# Fitting a nanobody to a YdhG-like protein

A tyrosine at the end of a helix marks this binding site, with an isoleucine beside it and a strand nearby. The target is a YdhG-like domain-containing protein from Rhodobacterales, and the binder is a nanobody, with each chain numbered sequentially as shown.

Target: MSDAKTVETDADPRAFVEGVSPSVRAADGLVLLDKFQEWTGWPPRMWGDSIVGFGKYEYNYASGRSGVWPRTGFSPRKANLSIYLMPGVKKYANQLAALGPHKHSVSCLYVTRLARIDLDVLGSIVRASLADMDTIYGPQR

Starting nanobody: DVQLQESGGGLVQAGGSLRLSCAASGSTVKFKVRGWWRQAPGKEREFVARIDDGGSTLLADSVKGRFTISIDSAENTLALQMNRLKPEDTAVYYCFAYADDLYWGQGTQVTVSS

Backbone model:
Amino acid sequence: MSDAKTVETDADPRAFVEGVSPSVRAADGLVLLDKFQEWTGWPPRMWGDSIVGFGKYEYNYASGRSGVWPRTGFSPRKANLSIYLMPGVKKYANQLAALGPHKHSVSCLYVTRLARIDLDVLGSIVRASLADMDTIYGPQR
Amino acid sequence: DVQLQESGGGLVQAGGSLRLSCAASGSTVKFKVRGWWRQAPGKEREFVARIDDGGSTLLADSVKGRFTISIDSAENTLALQMNRLKPEDTAVYYCFAYADDLYWGQGTQVTVSS
């Protein structure tokens, strides 16, 4: 079972976020939709069925994996909000200490409710991640 | 850990060419992306070029057509071939390499006289 590659689509990000369950996830998603536009300066775009992405970069690994991916974004899920920090979440450990309750994988930060975190700290982490993406992959075109 | 060292900088007349090299030592980390930034006196750092480990490249508009970024596979060194140099290319050039962490070289001065 090989998954189809996640790609940028023409679907409406606001309509997607408004339709997410439960209603508290949709409400938090709408806040992030506006905040990510503010923090990034880029319009939101849908990637696959469930990722709201901002900006993009190209990758082409020696393994043969290649494609395009958003520079940052979020995905409202049933249990949490996933936030994409592509340079790696651990790089922002000092700022994360001030964020509030969270979990993470290598490149995803997970929070259950925006009311439980400091949104200004989240914004600072997103901005720092974008500065690092500019360094690594060059400025967004 | 990983240390990056640039070489090949120097003084050159406008219209001339230079080739910068960047060698990595220390760990045997496989880099995902390598590239170059530059900083002229009193100015902010400027992206120059990057190359990923699959060979895909990106160059800044200001150097496109004049600079070429490459990996020398025999020596596994990063190179920046700079042709048709202009006085505005004068800067300290820094190589970088990215894997799980981002590493920087110490910089090499390139000076282009009119």
């Amino acid at each position: 079972m090989s998954d189809a590659k996640t790609v940028e689509t023409d679907a409406d990000p606001r309509a997607f976020v408004e339709g997410v369950s439960p209603s508290v996830r949709a409400a938090d998603g709408l806040v992030l939709l506006d905040k990510f536009q503010e923090w990034t300066g880029w319009p939101p775009r849908m990637w696959g069925d469930s990722i709201v992405g901002f900006g993009k970069y190209e990758y082409n690994y020696a393994s043969g994996r290649s494609g395009v991916w958003p520079r940052t974004g979020f995905s409202p899920r049933k249990a949490n909000l996933s936030i994409y920090l592509m340079p790696g979440v651990k790089k922002y450990a000092n700022q994360l200490a001030a964020l509030g309750p969270h979990k993470h994988s290598v490149s995803c930060l997970y929070v259950t409710r925006l009311a439980r975190i400091d949104l200004d700290v989240l914004g600072s982490i997103v901005r720092a991640s974008l500065a690092d993406m500019d360094t690594i992959y060059g400025p967004q075109r | 850990d990983v240390q990056l060292q640039e070489s090949g900088g120097g003084l050159v007349q406008a219209g001339g060419s230079l080739r910068l090299s960047c060698a990595a030592s220390g760990s045997t980390v496989k880099f995902k992306v390598r590239g170059w930034w530059r900083q002229a006196p009193g100015k902010e750092r400027e992206f120059v070029a990057r190359i990923d480990d699959g060979g895909s490249t990106l160059l800044a508009d200001s150097v496109k057509g004049r600079f070429t970024i490459s990996i020398d596979s025999a020596e596994n060194t990063l190179a920046l071939q700079m042709n048709r140099l202009k006085p505005e290319d004068t800067a300290v050039y820094y190589c970088f390499a990215y894997a799980d962490d981002l590493y920087w070289g110490q910089g090499t001065q390139v000076t282009v006289s009119s």

All structures and outcomes here are computed predictions, untested by experiment.

The nanobody's three binding loops are CDR1, CDR2 and CDR3. Together with its framework, they cover the target's helix residues T135, I136 and Y137, while CDR2 also reaches the target's N60, Y61 and A62. Each round changes the best design so far, initially the starting nanobody, and is compared with it.

## Around the end of the helix

Round 1. What does V33I + Y98F, in CDR1 and CDR3, do?

Result: The pair is predicted to impair binding. In the starting design, V33 rests against the target's I136 and Y137, while Y98 touches I136 and hydrogen-bonds to the backbone of the target's P87. The variant cannot be placed reliably; either isoleucine's extra bulk or the missing tyrosine hydroxyl could be responsible.

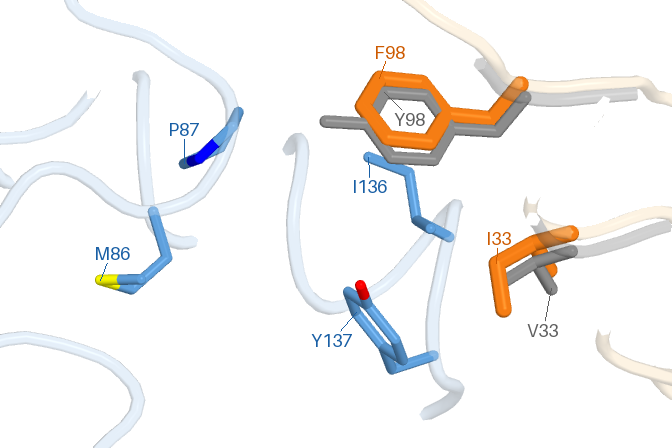
V33I + Y98F near M86, P87, I136 and Y137, with old side chains gray, new ones orange and target residues blue. These views use one predicted model apiece and draw its polar contacts as dashes; the description keeps to bonds found in a majority of the models.

Round 2. How does R50W + Y98V, in CDR2 and CDR3, fare?

Result: It is expected to hurt badly, and no dependable binding arrangement emerges. R50 lies against the target's Y137 and hydrogen-bonds to its backbone. Rigid tryptophan may not reproduce that bond, and valine lacks Y98's reach.

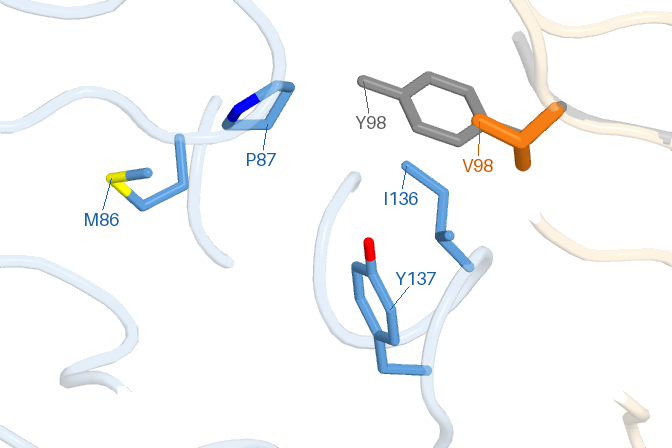
Y98V overlaid on the earlier pose, near the target's P87 and I136.

Round 3. What happens with V33T alone?

Result: Predicted binding is greatly impaired, with the nanobody's placement uncertain. Threonine has nearly valine's shape but trades a methyl for a hydroxyl, which suggests that the target's I136 and Y137 prefer a nonpolar neighbor.

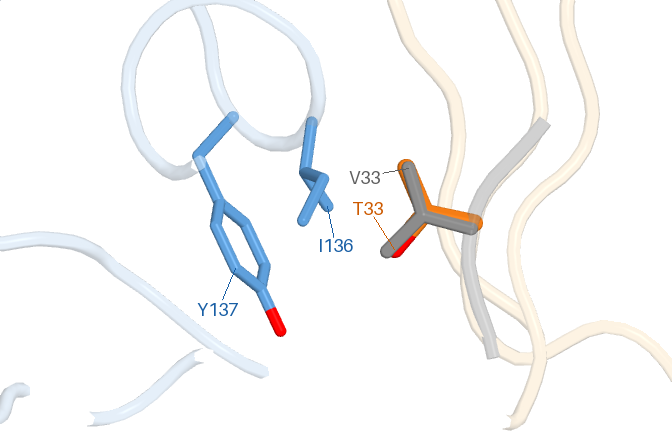
V33T beside the target's I136 and Y137.

## Between helix and strand

Round 4. What about R50Y + D53H, both in CDR2?

Result: Together they are expected to hurt severely. Besides replacing R50, they remove an aspartate that touches the target's Y61 and A62 and bonds to the A62 backbone. The new rings' contacts are unresolved, and their effects cannot be separated.

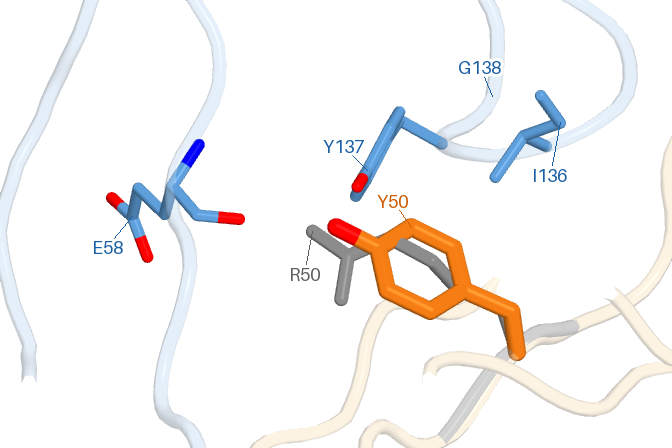
R50Y overlaid on the earlier pose, near the target's E58 and Y137.

Round 5. How does G55Y + Y98R, in CDR2 and CDR3, compare?

Result: This is predicted to impair binding sharply, leaving no trustworthy fit. G55 only grazes the target's N60, but glycine can permit turns that other residues strain. Arginine at 98, meanwhile, would put a charge near the target's nonpolar I136.

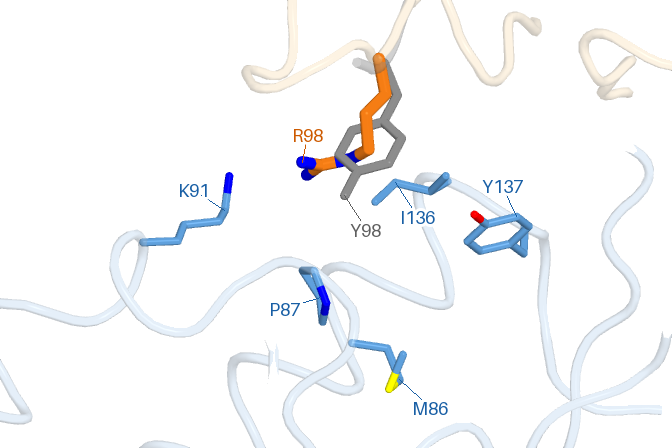
Y98R overlaid on the earlier pose, near the target's P87, K91 and I136.

Round 6. What does R50I do by itself?

Result: The change is expected to hurt greatly, and the complex becomes uncertain. Isoleucine's short side chain cannot hydrogen-bond to the backbone of the target's Y137, so arginine's reach and polar tip probably matter.

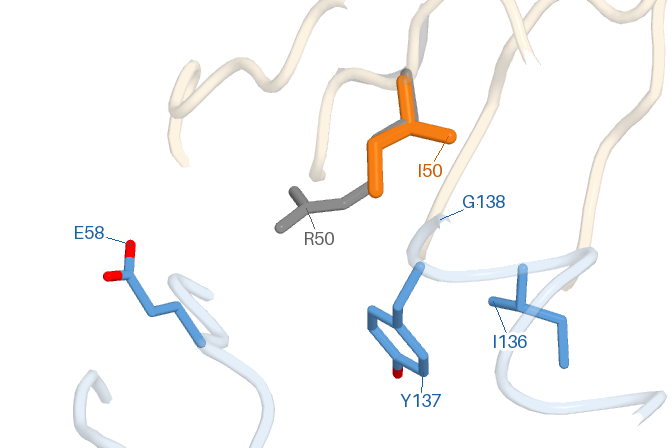
R50I overlaid on the earlier pose, near the target's Y137 and G138.

Round 7. And D52N, in CDR2?

Result: Binding is predicted to be heavily impaired. D52 touches the target's N60 and hydrogen-bonds to its backbone. Asparagine keeps the size but loses the charge and an acceptor oxygen, perhaps weakening that bond. Without a reliable structure, the cause stays open.

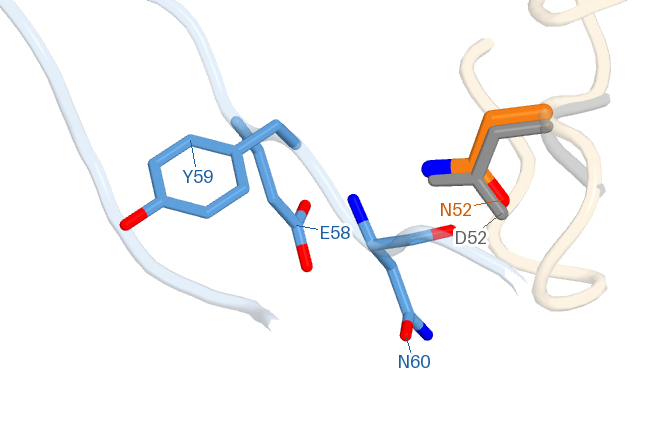
D52N beside the target's E58, Y59 and N60.

## CDR3 and the proline loop

Round 8. What follows from L58I + Y98K, in CDR2 and CDR3?

Result: These changes are expected to hurt badly, giving no settled placement. The binder's L58 merely brushes the target's Y137, so losing Y98's ring against I136 is a plausible cause, though not an isolated one.

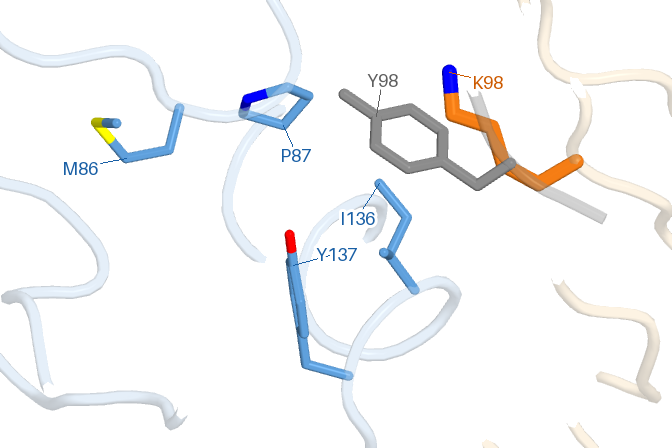
Y98K near the target's M86, P87 and I136.

Round 9. How does F96T + Y98L, within CDR3, turn out?

Result: A large impairment of binding is predicted. Both original rings press against the target's I136. Smaller side chains might leave it poorly covered, although the variant's own contacts are unclear.

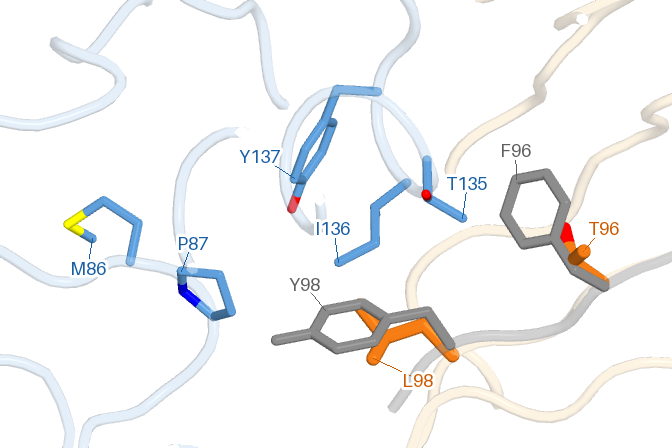
F96T + Y98L overlaid on the earlier pose, near the target's P87, T135 and I136.

Round 10. What if CDR3 carries Y98L + D100E instead?

Result: This too is expected to hurt severely, with no reliable fit. D100 has no lasting target contact at this stage, so suspicion falls on leucine, whose side chain cannot bond to the target's P87. The glutamate may still contribute.

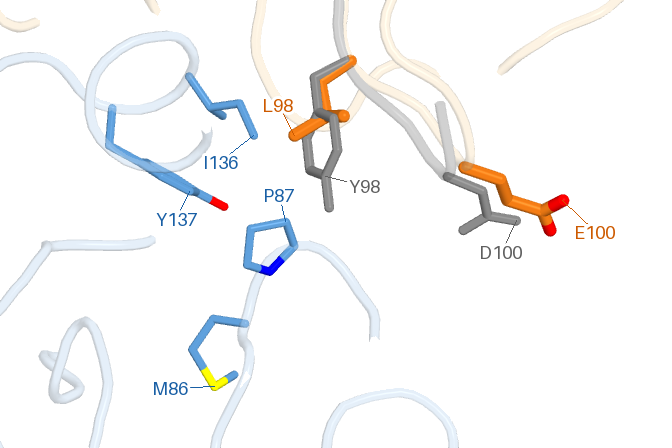
Y98L + D100E overlaid on the earlier pose, near the target's P87 and I136.

## CDR1 and the target's tyrosines

Round 11. What does K32R do in CDR1?

Result: Predicted binding is essentially unchanged, so K32 stays. The lysine has no consistent partner, whereas arginine hydrogen-bonds to the target's Y61. A new bond may bring little if it only replaces bonds to water.

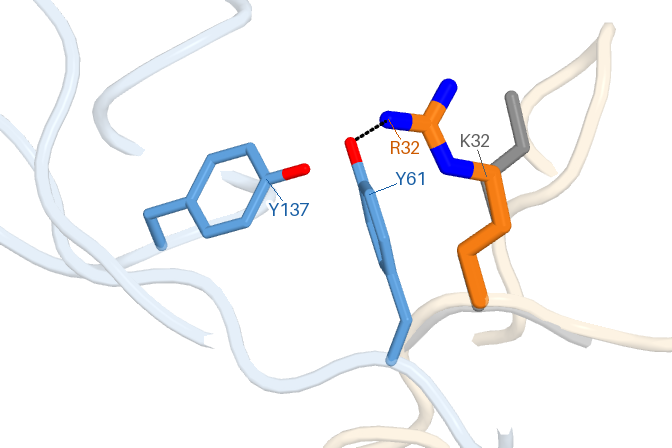
K32R near the target's Y61 and Y137.

Round 12. What about V33L, next door?

Result: It is predicted to impair binding greatly, and the nanobody's position is in doubt. Leucine is nonpolar but larger and differently branched. Taken with V33T, this suggests that the spot against the target's I136 and Y137 selects for both shape and chemistry.

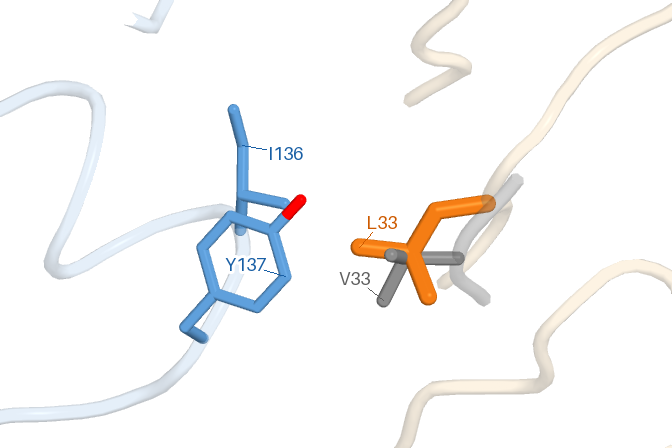
V33L beside the target's I136 and Y137.

## CDR2 along the strand

Round 13. How does R50I + G54L fare?

Result: The combination is expected to hurt badly and yields no clear arrangement. G54's backbone hydrogen-bonds to the target's N60, which leucine might disturb. However, R50I is already damaging alone, so little can be concluded about G54L.

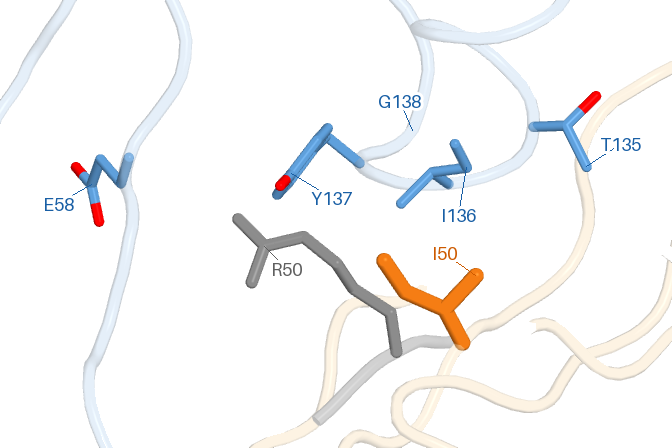
R50I near the target's E58, I136 and Y137.

Round 14. And R50H + G54Y at the same positions?

Result: Again, binding is predicted to be strongly impaired, with the contacts unresolved. Histidine may be too short to reach the backbone of the target's Y137, and tyrosine may crowd the turn beside the target's N60.

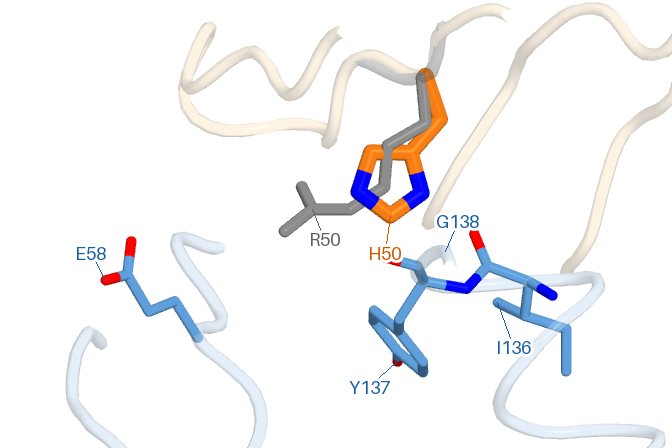
R50H overlaid on the earlier pose, near the target's E58 and Y137.

Round 15. What happens with D52Q + D53F?

Result: The pair is predicted to improve binding greatly, and replaces the starting nanobody as the best design so far. Q52 keeps the hydrogen bond to the target's N60 backbone, adds bonds to the N60 side chain and E58 backbone, and lies against Y59 and Y137. F53 gives up the bond to the target's A62 but still touches Y61 and A62.

Nearby, the binder's K32 now meets the target's Y61 and its S56 bonds to the target's E58, while G54 loses its bonds to N60. Longer reach, an aromatic partner for Y61 and less negative charge near E58 could all contribute, so neither change earns sole credit.

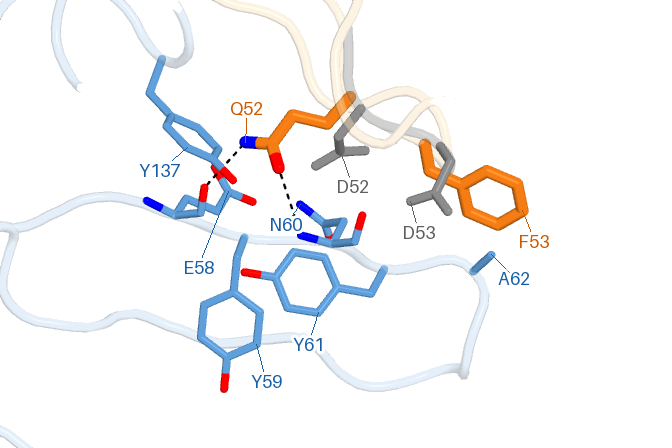
D52Q + D53F among the target's E58, Y59, N60, Y61, A62 and Y137.

Round 16. What does Q52I do to this design?

Result: It is expected to help greatly and is kept. I52 gives up glutamine's hydrogen bonds and nestles against the target's E58, Y59 and Y137. F53 now touches the target's N60 and bonds to it through its own backbone. The binder's L102 gains contact with the target's I136, and its K64 no longer sits near the target's similarly charged R141. The tyrosine rings probably suit a nonpolar side chain, especially with a neighbor taking over the bonding to N60.

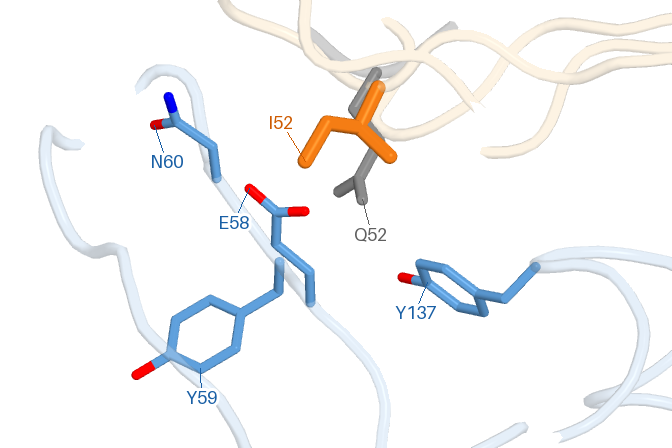
Q52I among the target's E58, Y59, N60 and Y137.

## The whole interface

The best design overall carries D52I + D53F and is predicted to bind far better than the start, with a confidently modelled interface.

Final nanobody: DVQLQESGGGLVQAGGSLRLSCAASGSTVKFKVRGWWRQAPGKEREFVARIIFGGSTLLADSVKGRFTISIDSAENTLALQMNRLKPEDTAVYYCFAYADDLYWGQGTQVTVSS

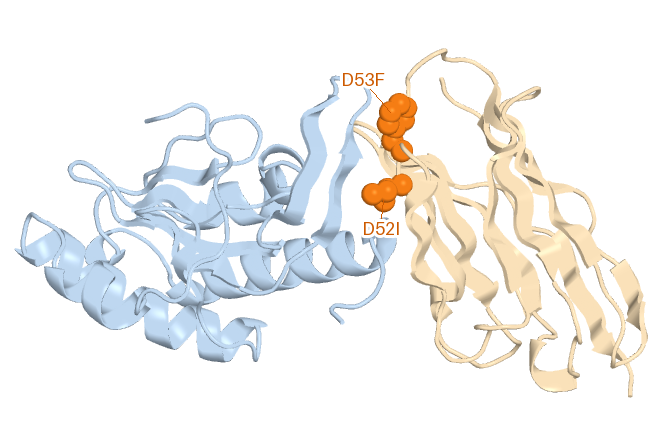
The final complex, with the target pale blue, the binder pale orange and the side chains of D52I + D53F as orange spheres.

Along the target's strand, the predictions favor a branched nonpolar residue at binder position 52, against Y59 and Y137, accompanied by phenylalanine at 53, beside Y61 and A62. Hydrogen bonds there come from the binder's F53 backbone and S56.

At the helix, they favor keeping small, nonpolar V33 and long, hydrogen-bonding R50. The binder's F96, Y98 and L102 cover the target's I136. Every variant replacing Y98 fares worse, though always with another change present. Further support comes from the framework's W37 and W104 on the target's T135, F47 on G138 and P139, and a salt bridge from CDR3's D101 to the target's K91, all binder positions never varied here.

The predictions argue against polarity or extra bulk at 33, shorter or aromatic side chains at 50, asparagine at 52 and, more tentatively, giving up the CDR3 rings that cover I136.